Interviewer: What is the target, and where is the site?

Designer: It is a DUF4625 domain-containing protein from Alistipes. The site spans several beta strands, nearby loops and a helical stretch. All structures and shifts in binding here are computed, not measured.

Interviewer: The target sequence is: MKKLLIMAVAACCLAACNKELGPEYKVAPVISNVSCSPGLDDVHAGDDVRVTATVTSEYGFTGISILRALNDDETKVKEEGAWLSTNKTDTEKRYSGTIGKEKAGTKVTFQILAVSAYGVYTFSEVYEYTVQEETDPEPMPNPEAN

The starting 72-residue minibinder is: SLSPADREYLIYLQFNLRQVEEAKEDDDLSKELKALFEELISALKAGEIEEVTDEKKERLYNLYVEWVEKRQ

Modelled complex:
Amino acid sequence: MKKLLIMAVAACCLAACNKELGPEYKVAPVISNVSCSPGLDDVHAGDDVRVTATVTSEYGFTGISILRALNDDETKVKEEGAWLSTNKTDTEKRYSGTIGKEKAGTKVTFQILAVSAYGVYTFSEVYEYTVQEETDPEPMPNPEAN
Amino acid sequence: SLSPADREYLIYLQFNLRQVEEAKEDDDLSKELKALFEELISALKAGEIEEVTDEKKERLYNLYVEWVEKRQ
């Protein structure tokens, strides 16, 4: 699947350019191993969602971010967890970013954006979750219980 | 509201404008590149999709490629 994703993204990026460019202008970042904590079926009110991914970019980076929208309102996309570092030397980043808490019933959709040092970009697939009610009304007999 | 492709393009533009601004270069190429980024971002935020022409997108990318090459 990675090979197919790399090829598809590279083709999309080239559609915007009509010049004969070197390979550094054709190779898009690759986003793989996307993982969320908690899992997207298990997000409750009060949870931050940590998103991790392995991002490779053969010719370096401009940066990596999470872009998220609430309740399908694409006019209010918010950037979360930005890692900004323009360089031509880093070829791999173990990215970690956090989507902030939302109230129960909120639908969150997000993508990861990765941009190479040469402006070639890749968006991950769209992920989504709906924030569930807070799960545990247990009394706290001590101040720290997990 | 924006199509998914236009939304992705807006986000890409904002991300790269930040990078051009952080380079803090004030030559004519950098100024032209920054101005075009800002123009397209403003049009997309205002929902003025007709102002975001394929010609302007192509011009922006060509300017960006030139900008990156000159920073080598």

What does N16M do to the binder?

Designer: The modelled interface improves greatly. The starting design has no reliable placement, whereas M16, in helix 1, rests against target V115. A flexible, nonpolar side chain probably suits that valine better than a polar amide. This becomes the current lead.

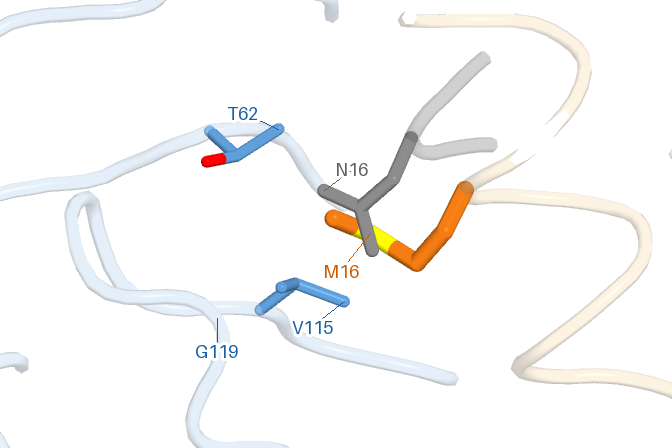
N16M near target T62, V115 and G119, with the old side chain gray, the new one orange and target residues blue. Throughout, dashed lines are the polar contacts of just the one model drawn; the text follows the consensus of the predictions, so the two can differ.

Interviewer: What about E8D, M16K and E58F?

Designer: That variant is expected to be a much weaker binder, and it cannot be placed reliably. Shortening E8 may break its hydrogen bond to target Q111, and lysine would bring charge beside target V115. The effect of replacing E58, which touches target C13, is inseparable from these.

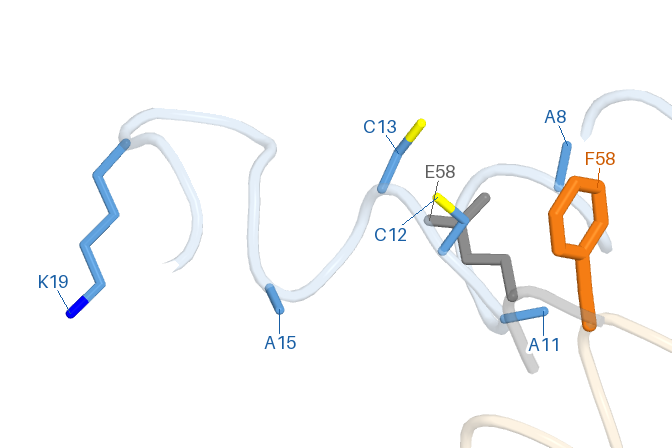
E58F near target C12, C13 and A15.

Interviewer: And R7Y, Y9E and V68T?

Designer: The modelled interface deteriorates sharply. Y7 lies against target E74 and V77 but cannot reproduce arginine's salt bridge to E74. The binder shifts, with E9 meeting target I6 and T68 only grazing target A117.

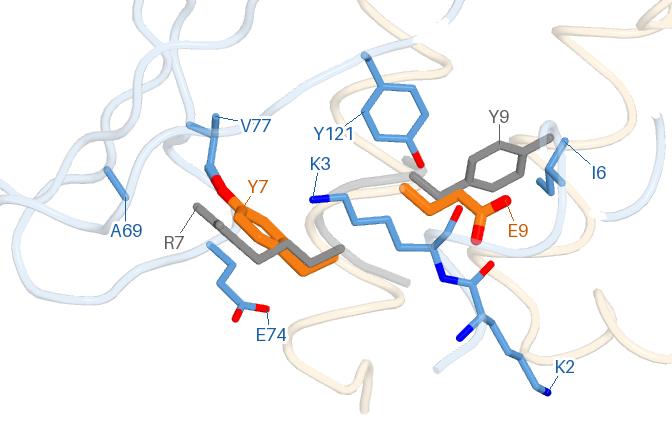
R7Y and Y9E with target I6, E74, V77 and Y121.

Interviewer: How does M16L with K57N fare?

Designer: A much weaker binder is expected. L16 only brushes target V115 and G119, and the binder moves, losing R7's salt bridge. K57 has little contact to lose, so branched leucine may be a poor substitute for methionine's reach.

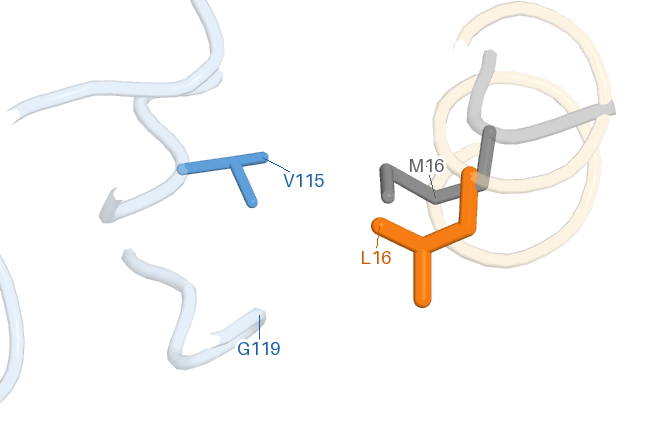
M16L beside target V115 and G119.

Interviewer: What happens with F15Y and M16F?

Designer: The modelled interface deteriorates badly, leaving no dependable binding mode. In the current lead, F15 nestles among target G63, S65, L84, L113 and V115. An added hydroxyl and a second ring next door may crowd that patch.

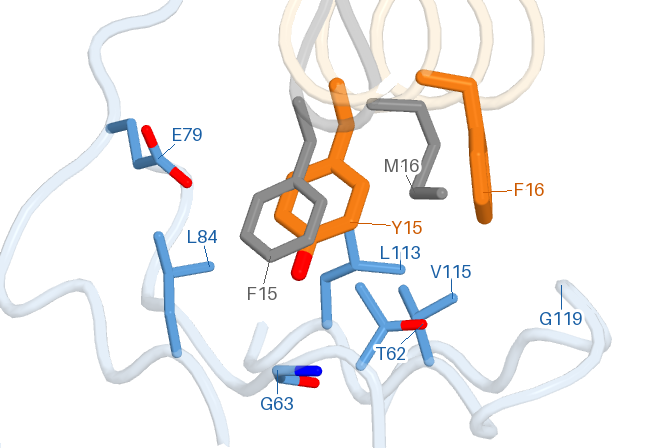
F15Y and M16F with target G63, L84, L113 and V115.

Interviewer: And Q19V, F37Y and E38R?

Designer: This is expected to be a stronger binder, and all three changes enter the current lead. V19 touches target T62 as glutamine does, perhaps suiting its methyl group better, while Y37 and R38 make no lasting target contact. Binder Y64 gains a hydrogen bond to target A117's backbone. No single change can be credited.

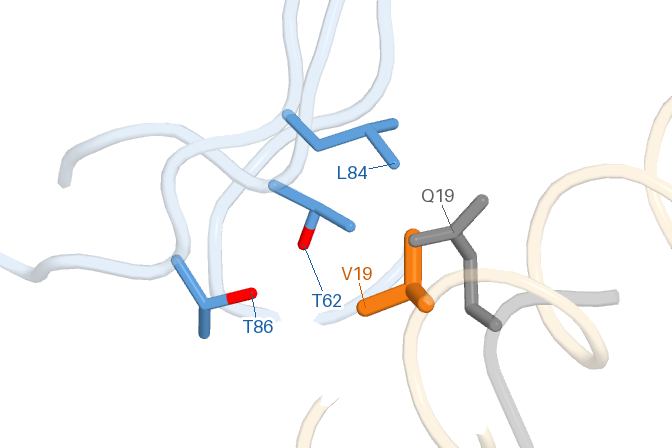
Q19V near target T62, L84 and T86.

Interviewer: What do R7H, R18Y and E69R do?

Designer: The modelled interface deteriorates severely, and the binder's position becomes uncertain. Three polar links are at stake: R7 to target E74's backbone, R18 to target E79, and E69 to target Y25. Disturbing them together plausibly explains it.

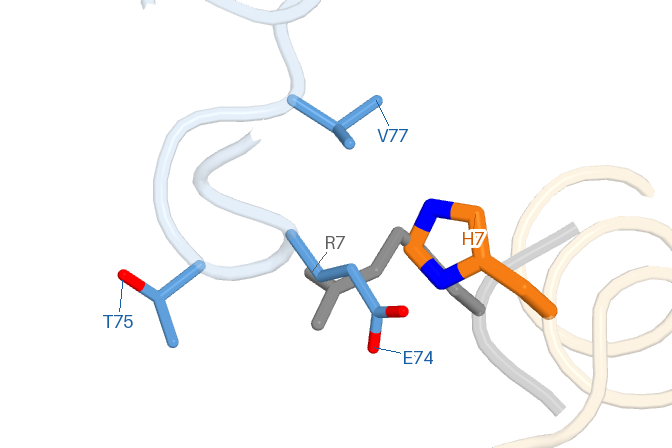
R7H near target E74, T75 and V77.

Interviewer: How about E8W, F15Y and Y61E?

Designer: Expect a far weaker binder. W8 loses the hydrogen bond to target Q111, and Y15 loses target G63, S65 and L84, suggesting a poorly seated ring. E61 trades contacts with target Y25 and Y118 for a salt bridge to target K26.

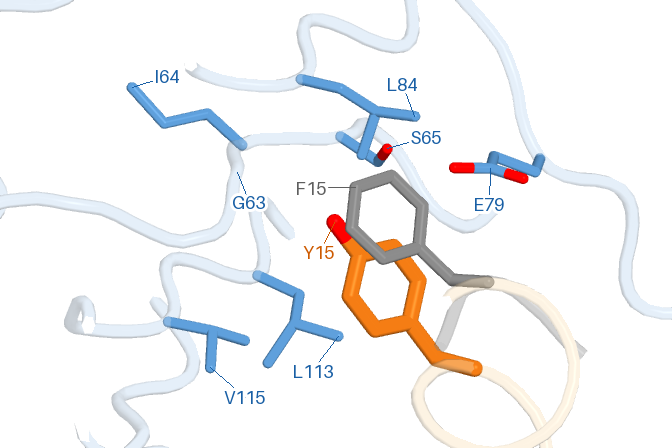
F15Y among target G63, S65, E79, L84, L113 and V115.

Interviewer: And Y64F, V65L and R71D, in helix 3?

Designer: The modelled interface is essentially unchanged, so the current lead stays. F64 still lies against target Y118 and G119, L65 still meets target Y25, and position 71 stays unengaged. Y64's hydrogen bond to target A117 therefore looks dispensable.

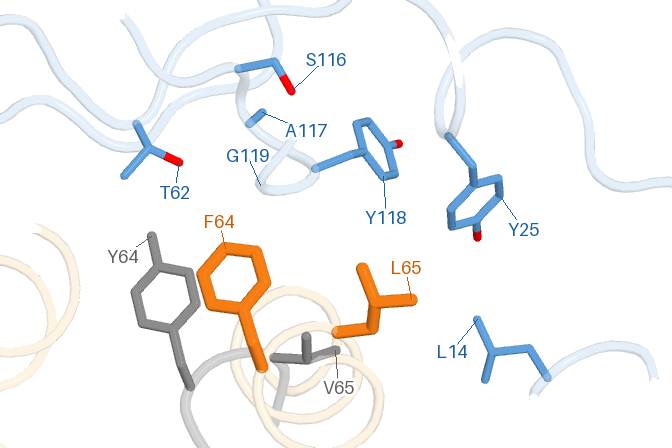
Y64F and V65L with target Y25, A117, Y118 and G119.

Interviewer: What comes of R7T, Y12L and R71T?

Designer: A much weaker binder is predicted. T7 no longer reaches target E74. L12 keeps target Y121 but loses V115 and the hydrogen bond to G119's backbone. The binder shifts, perhaps because both shorter side chains leave helix 1 less anchored.

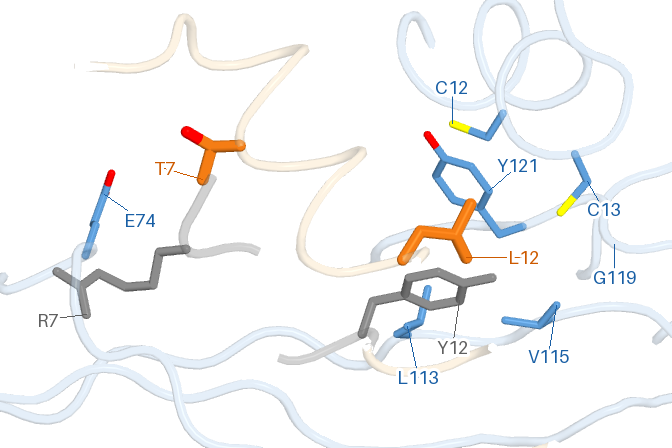
Y12L and R7T with target E74, V115, G119 and Y121.

Interviewer: And E8R with R18Y?

Designer: The modelled interface deteriorates. The new side chains still touch target F123 and L84 respectively, but the hydrogen bond to target Q111 and salt bridge to target E79 disappear. Packing alone apparently cannot replace them.

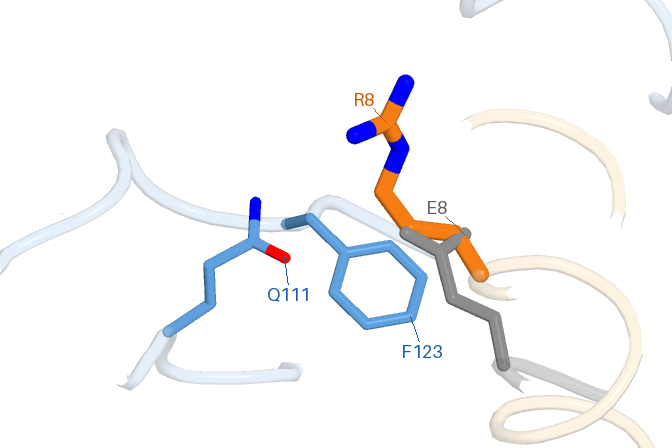
E8R beside target Q111 and F123.

Interviewer: What about Y12L with E69A?

Designer: This variant is expected to be a far weaker binder. It repositions, with L12 gaining target L113 but losing V115 and G119. Alanine also gives up the hydrogen bond to target Y25, so either change could contribute.

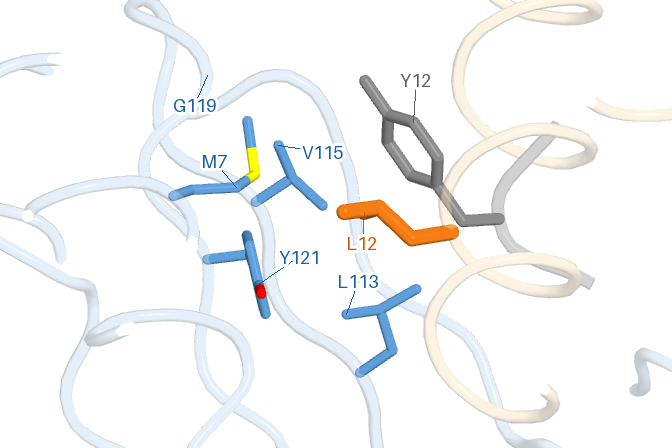
Y12L near target L113, V115, G119 and Y121.

Interviewer: And Y12W alone?

Designer: The modelled interface deteriorates greatly. Tryptophan keeps the hydrogen bond to target G119 and contact with Y121, yet loses V115. This isolated change suggests that tyrosine's shape matters, beyond being aromatic and donating a hydrogen bond.

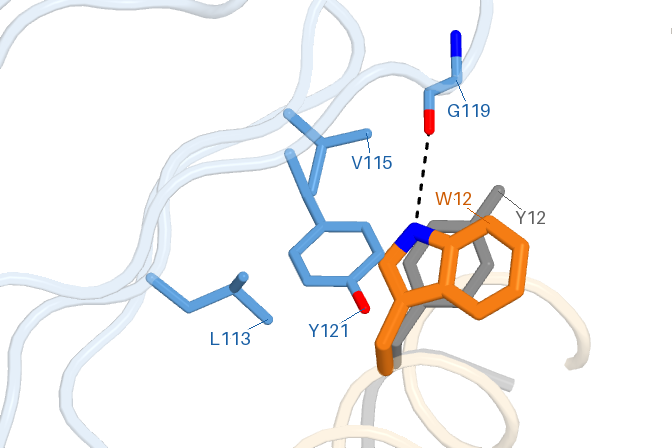
Y12W near target L113, V115, G119 and Y121.

Interviewer: How do R7N and R18Y fare?

Designer: A weaker binder is expected. N7 only skims target E74, while Y18 keeps target L84 without the salt bridge to E79. Long, positive side chains seem better matched to these glutamates.

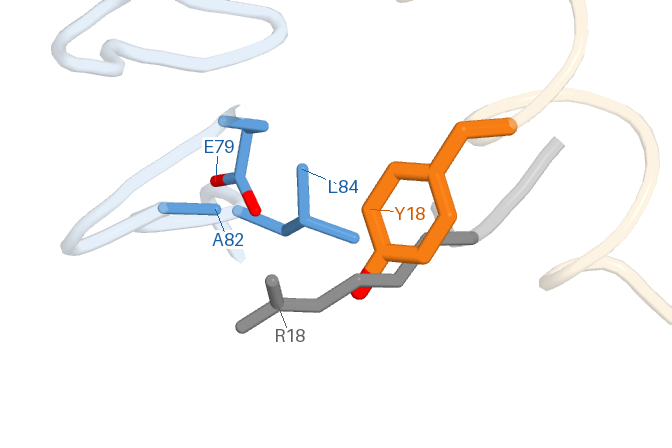
R18Y with target E79, A82 and L84.

Interviewer: What of F15V, M16H and R71S?

Designer: The modelled interface deteriorates steeply, with no trustworthy placement. Valine is probably too small to cover F15's patch, and histidine is stiffer and more polar than M16, which now rests on target T62. R71 has no stable contact to lose.

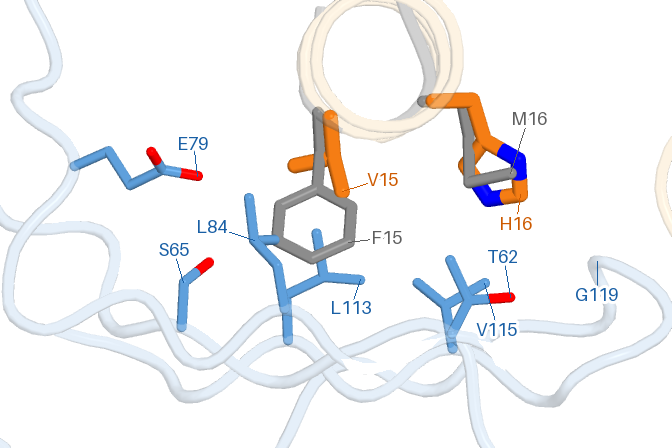
F15V and M16H laid onto the current lead's pose, near target T62, L84, L113 and V115.

Interviewer: And P4R with Y61F?

Designer: The modelled interface improves, and both join the current lead. Unlike proline, R4 lightly brushes target Q111, S124 and V126. F61 stays against target Y25 but loses the hydrogen bond to Y118's backbone. These contacts do not clearly explain the gain.

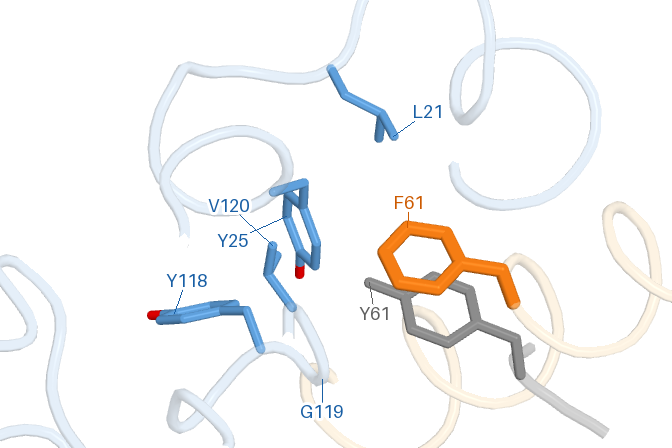
Y61F near target L21, Y25 and Y118.

Interviewer: What do F15S, M16Y and N62V do?

Designer: They give what is expected to be a much weaker binder. S15 exchanges phenylalanine's broad packing for a hydrogen bond to target E79, and the binder shifts. Y16 spreads over target T62, L113 and V115, apparently without compensating, while position 62 remains peripheral.

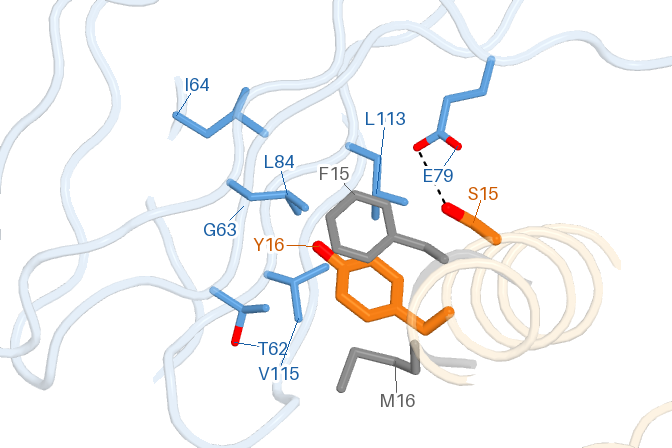
F15S and M16Y with target T62, E79, L113 and V115.

Interviewer: And R4Y, N62T and Y64N?

Designer: The modelled interface deteriorates. Y4 gains a hydrogen bond to target Q111, and binder position 62 loses only faint contacts. N64 bonds to target Y118's backbone but forfeits tyrosine's bonds to target T62 and A117 and its packing against Y118 and G119. Since phenylalanine seems tolerated here, the missing ring is a plausible cause.

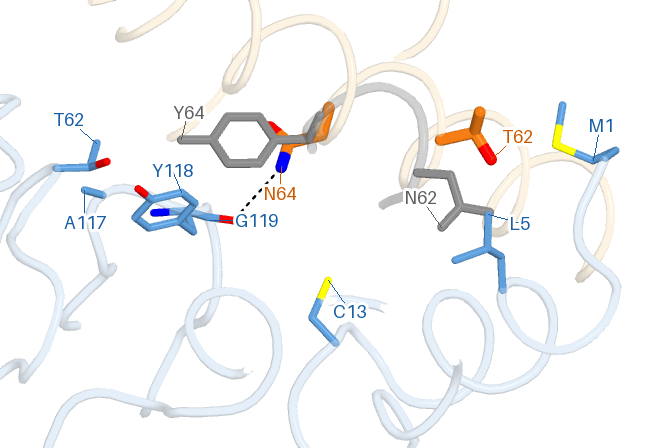
Y64N and N62T with target T62, A117, Y118 and G119.

Interviewer: Which design is best overall?

Designer: The one carrying P4R, N16M, Q19V, F37Y, E38R and Y61F. Its interface is confidently modelled, and it is expected to be a far stronger binder than the start. Its sequence is: SLSRADREYLIYLQFMLRVVEEAKEDDDLSKELKALYRELISALKAGEIEEVTDEKKERLFNLYVEWVEKRQ

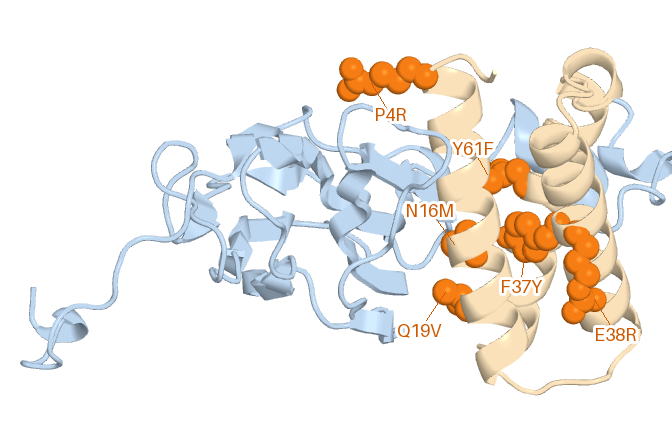
The final complex, target pale blue and binder pale orange, with side chains that differ from the start as orange spheres.

Interviewer: So what does this target want from a binder?

Designer: The predictions favor a closely fitted, largely nonpolar center on helix 1: Y12 against target V115, G119 and Y121, F15 among target L84, L113 and V115, and M16 and V19 beside target T62. Around it, they favor long polar side chains: R7 near target E74, E8 bonding to target Q111, and R18 pairing with target E79. On helix 3, they favor rings at 61 and 64, against target Y25 and Y118 respectively, with hydroxyls apparently optional.

They disfavor resizing Y12 or F15, making F15 more polar, replacing M16, or stripping away the flanking polar links. Only N16M and Y12W are isolated changes, so the rest is inferred from combinations.